The target is a PAS domain S-box-containing protein.

Target sequence: MLENLSLSTIAAMLDTLPVDLTYMDEKDRIVWFSGHRIFNRPPEIIGRDVRECHKESSWPAIDTMIADFKSGASDLVEHFTDKSDGRKIRIRYMAVRDASGGYLGMVEMADDITSVRPSEPV

Starting nanobody, numbered sequentially along the chain: EVQLVESGGGLVQPGGSLRLSCAASGFTRFRGFMSWVRQAPGKGLEWVATISSDSDYIDYVDSVKGRFTISRDNAKKSLYLQMNSLRAEDTAVYYCAKMAYEGDGWEIDYRGQGTLVTVSS

Predicted complex (target, then binder):
Amino acid sequence: MLENLSLSTIAAMLDTLPVDLTYMDEKDRIVWFSGHRIFNRPPEIIGRDVRECHKESSWPAIDTMIADFKSGASDLVEHFTDKSDGRKIRIRYMAVRDASGGYLGMVEMADDITSVRPSEPV
Amino acid sequence: EVQLVESGGGLVQPGGSLRLSCAASGFTRFRGFMSWVRQAPGKGLEWVATISSDSDYIDYVDSVKGRFTISRDNAKKSLYLQMNSLRAEDTAVYYCAKMAYEGDGWEIDYRGQGTLVTVSS
């Protein structure tokens, strides 16, 4: 089914999602950002280790998370932060794996949950 | 504990040269963007130059392009600024900085105490 989509259509679909996506490869390098941004990222970080976008104090936690993703001990790390403009942001790091479970890297997804409410009955 | 210690400042005449050094300690890995920033007497901080982990991205404020060269030696955990063709307006305290990109901008994660450069006749 993916063969029915051009690369430009896939990119447009990802940019339409109301989520902020960042992909890091199996060597922990930042490769790509989606176009919907909650956190702006400068283009000069493309190709660089993901830790370089974070304060040094965060590096041990990132090391643990990546090691757990690579070993298969975990597939998801979640945390929450507030932006100065009052938005409440959920951040999830998720391991990306091929069909055989091989590690392909990870994706960071940020979404605005400030107004998230229980679903109404359908 | 992470520390950055600058050295190499001093008094120099216009047209002269200085080489600033910054020694880093307490880092688990000496990685990430490093910068030189400066503060002239009575002024705010001015960004001077930035260098990436592998020295494959380097940028300067326009006023120093062609005169200043930023470099680093990761094995020695050191950052350098070669300053040539110095002018009176380069007089400032120069700070070595470890940068982070948090939220929506570059910010200083760690900064040293600075080294004074005075350019005067």

All structures and binding outcomes described here are computed rather than measured.

As far as binding the target goes, the CDR3 mutation E102L is predicted to be detrimental. The binder's glutamate lies against target K55 and hydrogen-bonds to its backbone. Leucine keeps the packing but has no polar group for the bond. Elsewhere, binder R31 loses its salt bridge to target E52. A nonpolar side chain seems a poor substitute beside this lysine, and the starting design remains the template, the best design so far, on which each variant is built.

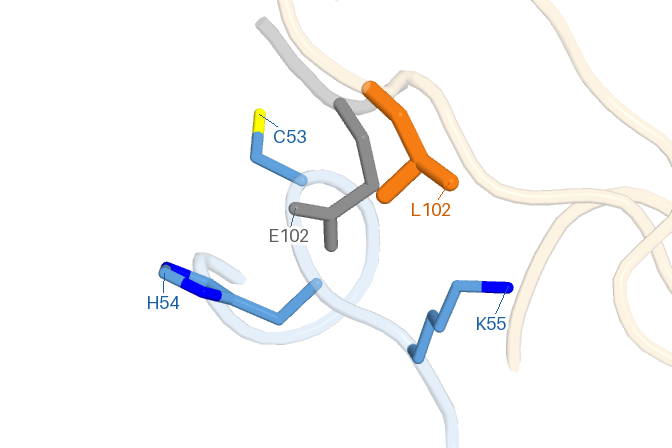
E102L beside target C53, H54 and K55, with the old side chain in gray, the new one in orange and the target's residues in blue. Only one of the repeated predictions is pictured each time, with dashes for its possible hydrogen bonds; the text counts only contacts that most of the models share.

Modelled binding after the paired mutations E102G and D104Y deteriorates. Glycine gives up the contacts with target K55, while tyrosine trades a salt bridge to target K83 for packing against that lysine and a hydrogen bond to neighboring S84. The likely cost is the removal of acidic groups from beside the target's lysines, though neither mutation can be singled out.

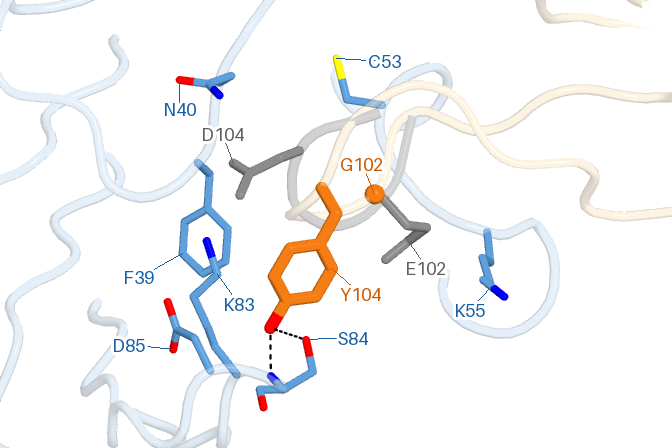
E102G and D104Y, with target residues including N40, K55, K83 and S84.

Introducing D56W in CDR2 is expected to lower binding. The aspartate forms a salt bridge with target R48, which the bulky indole only grazes. Binder D54 takes over the pairing with that arginine, but binder S53 loses its hydrogen bond to target E52. Tryptophan apparently offers too little new contact to repay the rearrangement.

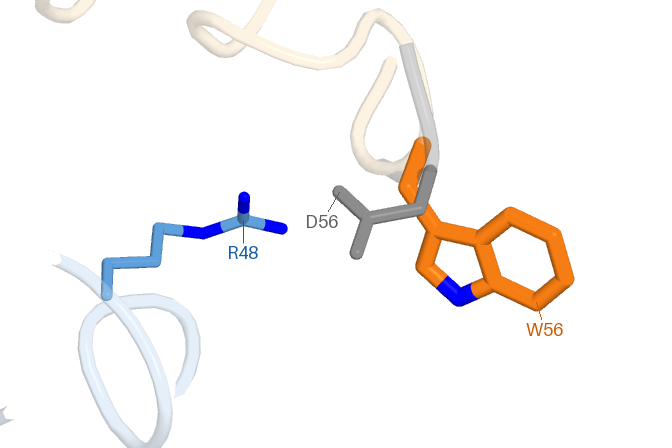
D56W next to target R48.

Swap in Y57V and the nanobody ends up a weaker binder in the prediction. This CDR2 tyrosine rests on target E44, whereas the shorter valine scarcely reaches E44 or nearby R48. Binder W106 also loses contact with target I45. The ring probably supplies reach and a broad face that a small branched side chain lacks.

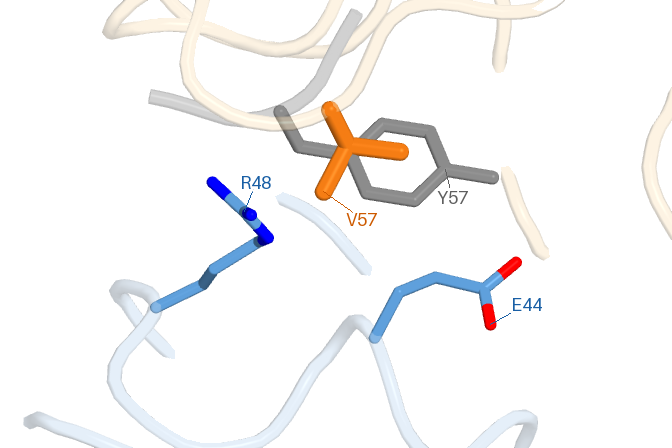
Y57V with target E44 and R48.

In silico, the Y101L variant's affinity improves over the template. The CDR3 tyrosine lies along target N40, R41 and P42 and hydrogen-bonds to the N40 backbone. Leucine instead settles against target P42, I45 and C53, and its main chain bonds to that of C53. Binder A100 gains contact with target H54 and the backbone of binder G103 bonds to target R41, although binder E102 loses its bond to the backbone of target K55. A compact aliphatic group seems to suit this nonpolar patch and to seat the loop better. This variant becomes the template.

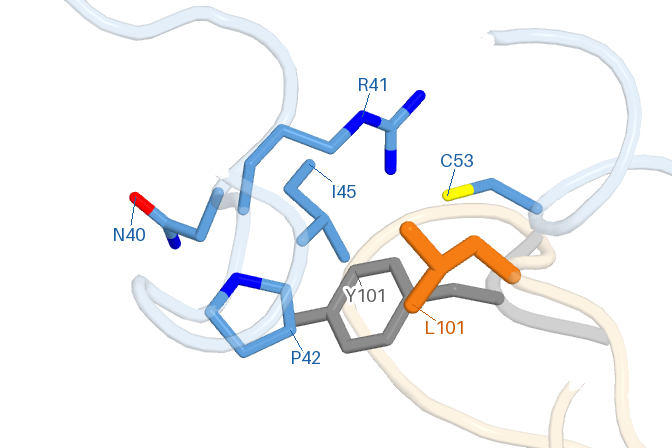
Y101L among target N40, R41, P42, I45 and C53.

For binding to the target, E102W together with G103I is computed to be detrimental. Tryptophan gives up the glutamate's packing against target K55 and only brushes target R41. Isoleucine reaches target K83, but the glycine's backbone bond to R41 disappears. So do the contacts of binder A100 with target H54 and of binder D104 with the backbone of target N40, suggesting that the added bulk unseats CDR3.

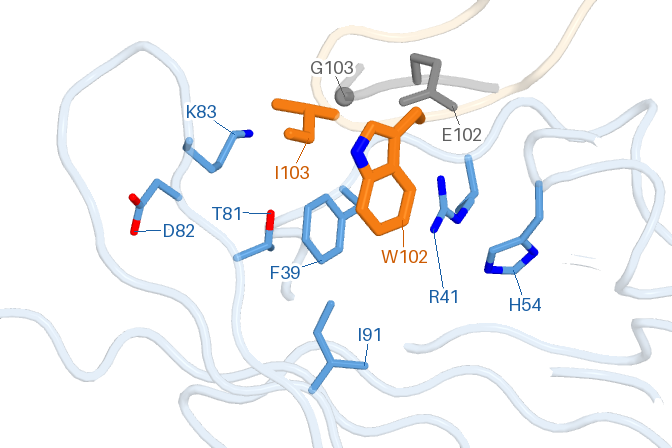
E102W and G103I, with target residues including F39, R41, H54 and K83.

Predicted binding after the CDR1 mutation R29H remains comparable. Arginine and histidine both lie against target W59, so the flat imidazole appears to be an adequate substitute there. The hydrogen bond from binder S53 to target E52 is lost without evident cost. The template keeps its arginine.

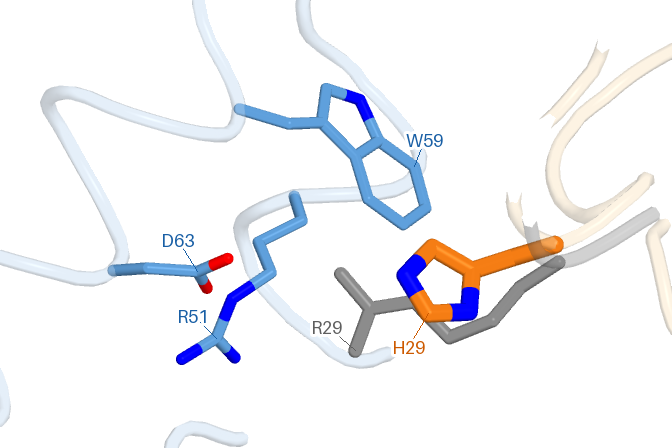
R29H near target R51, W59 and D63.

Introducing K98E at the base of CDR3 is predicted to lower binding. The lysine forms a salt bridge with target E56, and glutamate puts a like charge beside that same carboxylate. Binder R31 and S53 also lose their polar links to target E52. Some new packing appears nearby, but repulsion plausibly outweighs it.

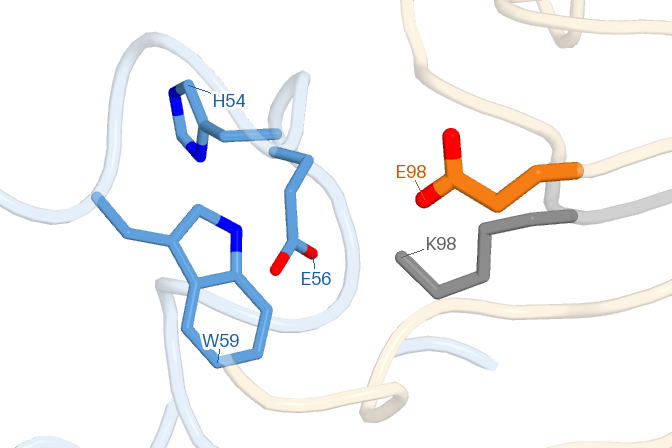
K98E with target H54, E56 and W59.

Swap in R29N and the modelled nanobody binds much like the template. The short amide makes only glancing contact with target W59 and E56, where arginine lay against the tryptophan. Binder D54 gains a salt bridge to target R48 as binder S53 loses its bond to target E52. With both histidine and asparagine tolerated, position 29 seems to contribute little. The mutation is not carried forward.

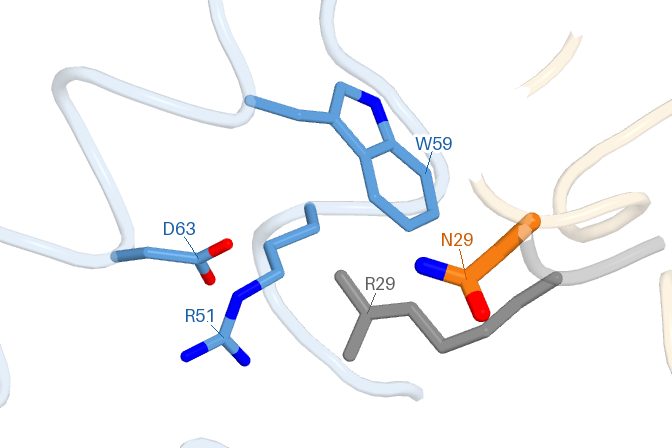
R29N near target R51, W59 and D63.

The computed affinity of the variant carrying R31D and D109E declines relative to the template. At binder position 109, glutamate reproduces the aspartate's packing against target K55 and its bond to the backbone of target E56. In CDR1, the new aspartate touches target W59 but cannot replace the arginine's salt bridge to target E52, and binder K98 also loses its bridge to E56. Charge reversal near an acidic helix is the likelier cause, although the pair does not isolate it.

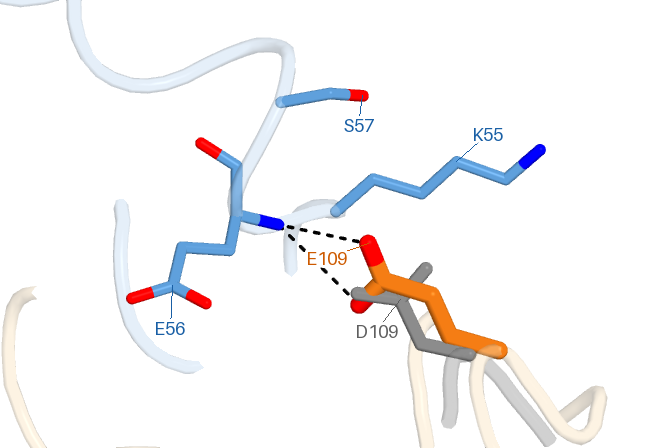
D109E beside target K55, E56 and S57.

As far as predicted binding goes, A100L is severely detrimental. The alanine's methyl group, in CDR3, sits against target H54 and K55. The leucine variant yields no reliable model of the complex, so its contacts are unknown. A reasonable inference is that the two loops approach too closely here to admit a larger side chain.

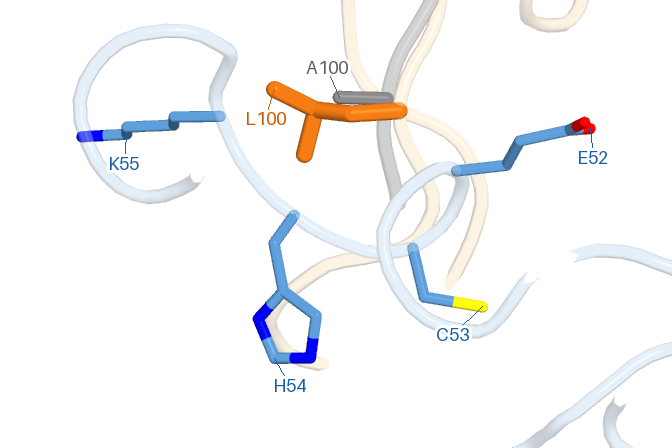
The site of A100L, with target E52, C53, H54 and K55.

After F33E and Y110F, modelled binding deteriorates sharply. Phenylalanine at binder position 110 preserves the tyrosine's packing against target E56. In CDR1, however, a ring spanning target E44 and R48 gives way to a carboxylate paired with R48 alone. The salt bridges from binder D56 to target R48 and from binder R31 to target E52 disappear, with R31 turning to target D49. Losing the ring probably matters most, and the new ion pairs evidently do not compensate.

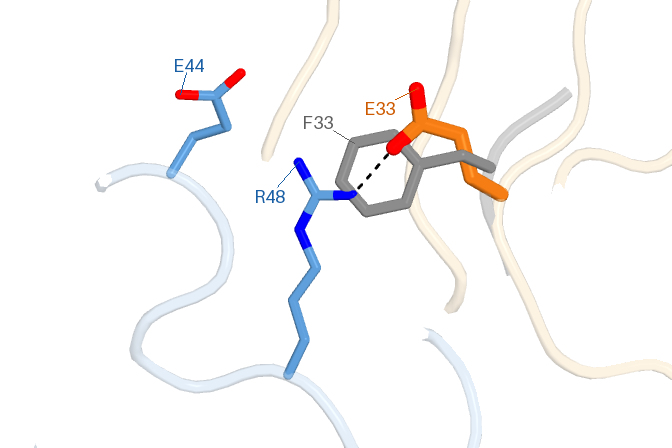
F33E with target E44 and R48.

Introducing S53G in CDR2 is expected to leave binding intact. The serine hydrogen-bonds to target E52, and glycine does so through its backbone. Binder F33 adds packing and a main-chain bond to the same glutamate, while binder R31 and K98 lose their salt bridges to target E52 and E56, respectively. Gains and losses seem to balance, which suggests that neither bridge is indispensable. The template retains serine.

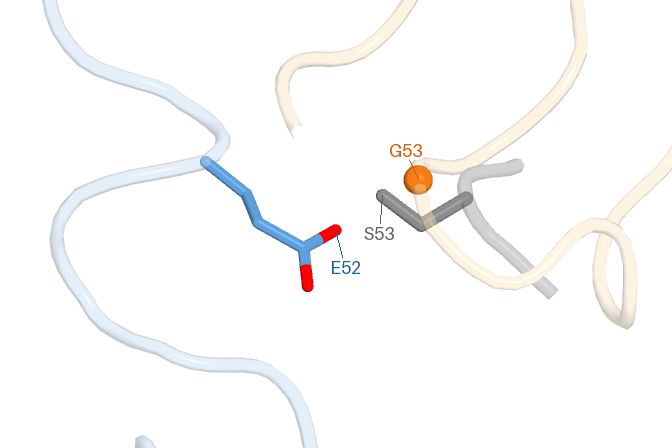
S53G beside target E52.

Swap in Y57N and the result is a weaker predicted binder. Asparagine, like valine before it, hardly meets target E44 or R48, and the tyrosine's packing against E44 is gone. Since a small polar residue and a small nonpolar one both fall short, the size and shape of the ring are probably what count.

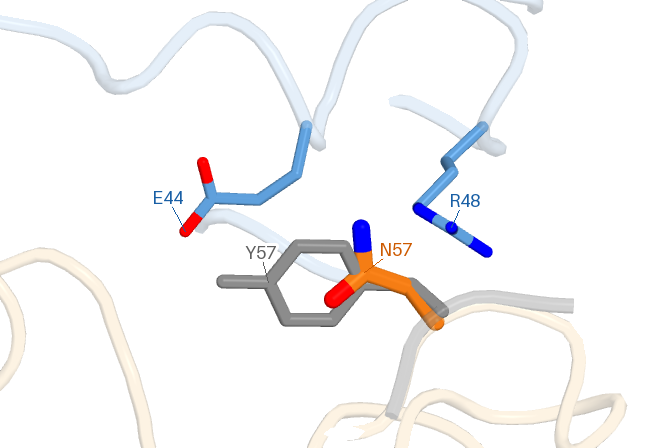
Y57N with target E44 and R48.

In silico, affinity declines for the variant combining R31H and K98E. Histidine lies against target W59 in place of the arginine's salt bridge to target E52, and the new glutamate again faces the like charge of target E56. K98E is unfavorable alone, so the result shows only that R31H does not rescue it.

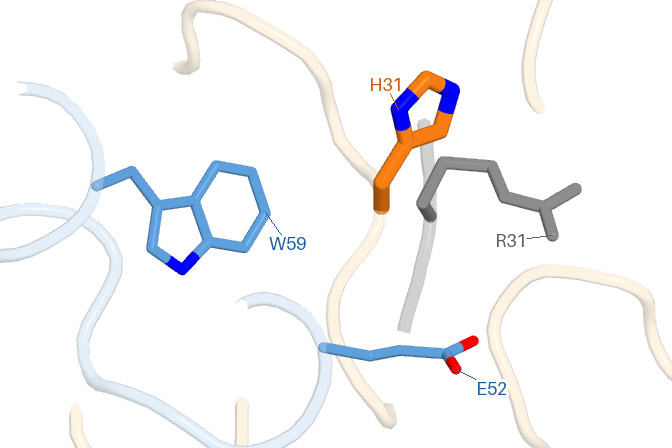
R31H with target E52 and W59.

For target binding, the pair G103R and D104G is predicted to be detrimental. Arginine merely skims target F39, and the backbone bond from binder position 103 to target R41 is lost. Removing the aspartate sacrifices both a salt bridge to target K83 and a bond to the backbone of target N40. Binder L101 also loses its main-chain bond to target C53, so the disturbance appears to spread along CDR3.

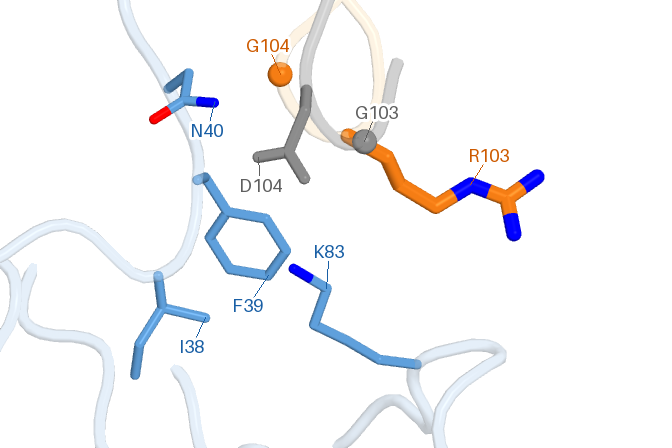
G103R and D104G near target I38, F39, N40 and K83.

Computed binding after F33D and Y110D deteriorates greatly. In the template, binder F33 covers target E44 and R48, and binder Y110 rests on target E56. The variant cannot be placed on the target with confidence, so no new contacts explain the result. Replacing two rings with short acids, each near a target glutamate, would plausibly remove packing and add repulsion at once.

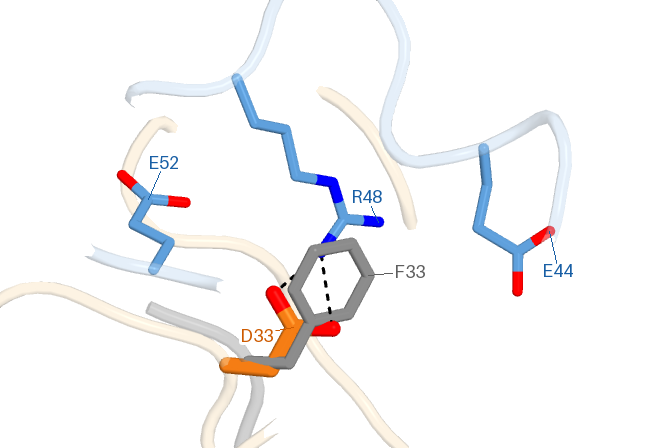
The site of F33D, with target E44, R48 and E52.

Introducing G32I with D56Y is predicted to raise binding. The CDR1 glycine has only marginal contact with target E52, whereas isoleucine lays a nonpolar side chain against target W59. Tyrosine gives up the aspartate's salt bridge and only grazes target R48, but binder S52 gains a hydrogen bond to that arginine. Binder R29 and F33 add packing against target R51 and E52, respectively, while binder K98 loses its bridge to target E56. Covering the tryptophan is an attractive explanation, especially as D56W alone was unfavorable, but neither mutation is tested separately. Both enter the template.

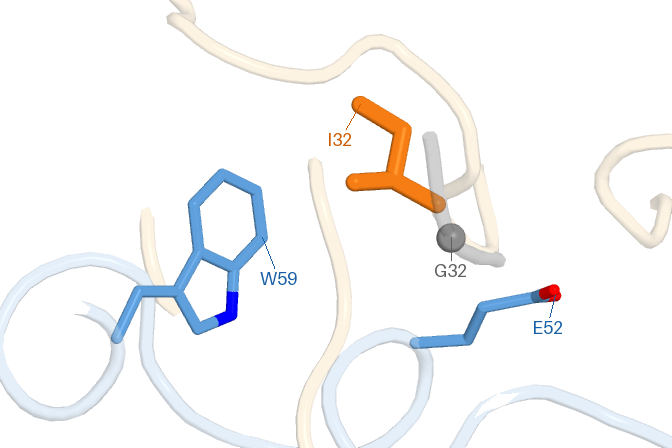
G32I beside target E52 and W59.

The best design overall carries G32I, D56Y and Y101L. It is predicted to bind far better than the starting nanobody, and its interface is modelled with moderate confidence.

Final sequence: EVQLVESGGGLVQPGGSLRLSCAASGFTRFRIFMSWVRQAPGKGLEWVATISSDSYYIDYVDSVKGRFTISRDNAKKSLYLQMNSLRAEDTAVYYCAKMALEGDGWEIDYRGQGTLVTVSS

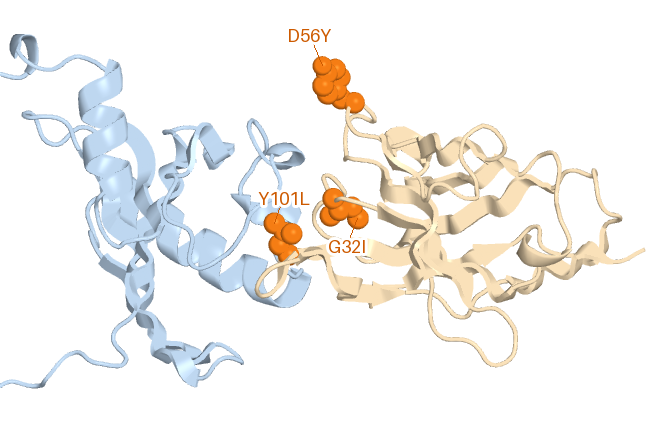
The whole final complex, with the target in pale blue, the binder in pale orange and the side chains of G32I, D56Y and Y101L as orange spheres.

Against this target, the predictions favor a CDR3 that fits closely onto the nonpolar patch of target P42, I45 and C53. Leucine suits binder position 101 better than tyrosine and shares that patch with binder W106. Small residues appear to preserve the fit, with alanine at binder position 100 against target H54 and K55, and glycine at 103 bonding through its backbone to target R41. Acidic side chains are favored at binder positions 102 and 104, beside target K55 and K83, although the evidence for 103 and 104 comes only from paired mutations.

In the binder's other loops, the predictions favor aromatic rings at 33 and 57 over target E44, and isoleucine at 32 against target W59 when accompanied by tyrosine at 56. Arginine at 31 and lysine at 98 are sensible to retain near the acidic target residues E52 and E56, even though their salt bridges come and go. Binder position 29 tolerates histidine or asparagine, and 53 tolerates glycine. The changes to avoid in the binder are added bulk at 100, a short side chain at 57, removal of the acids at the CDR3 tip, and new negative charge beside the target's glutamates, seen alone at 98 and within pairs at 31, 33 and 110.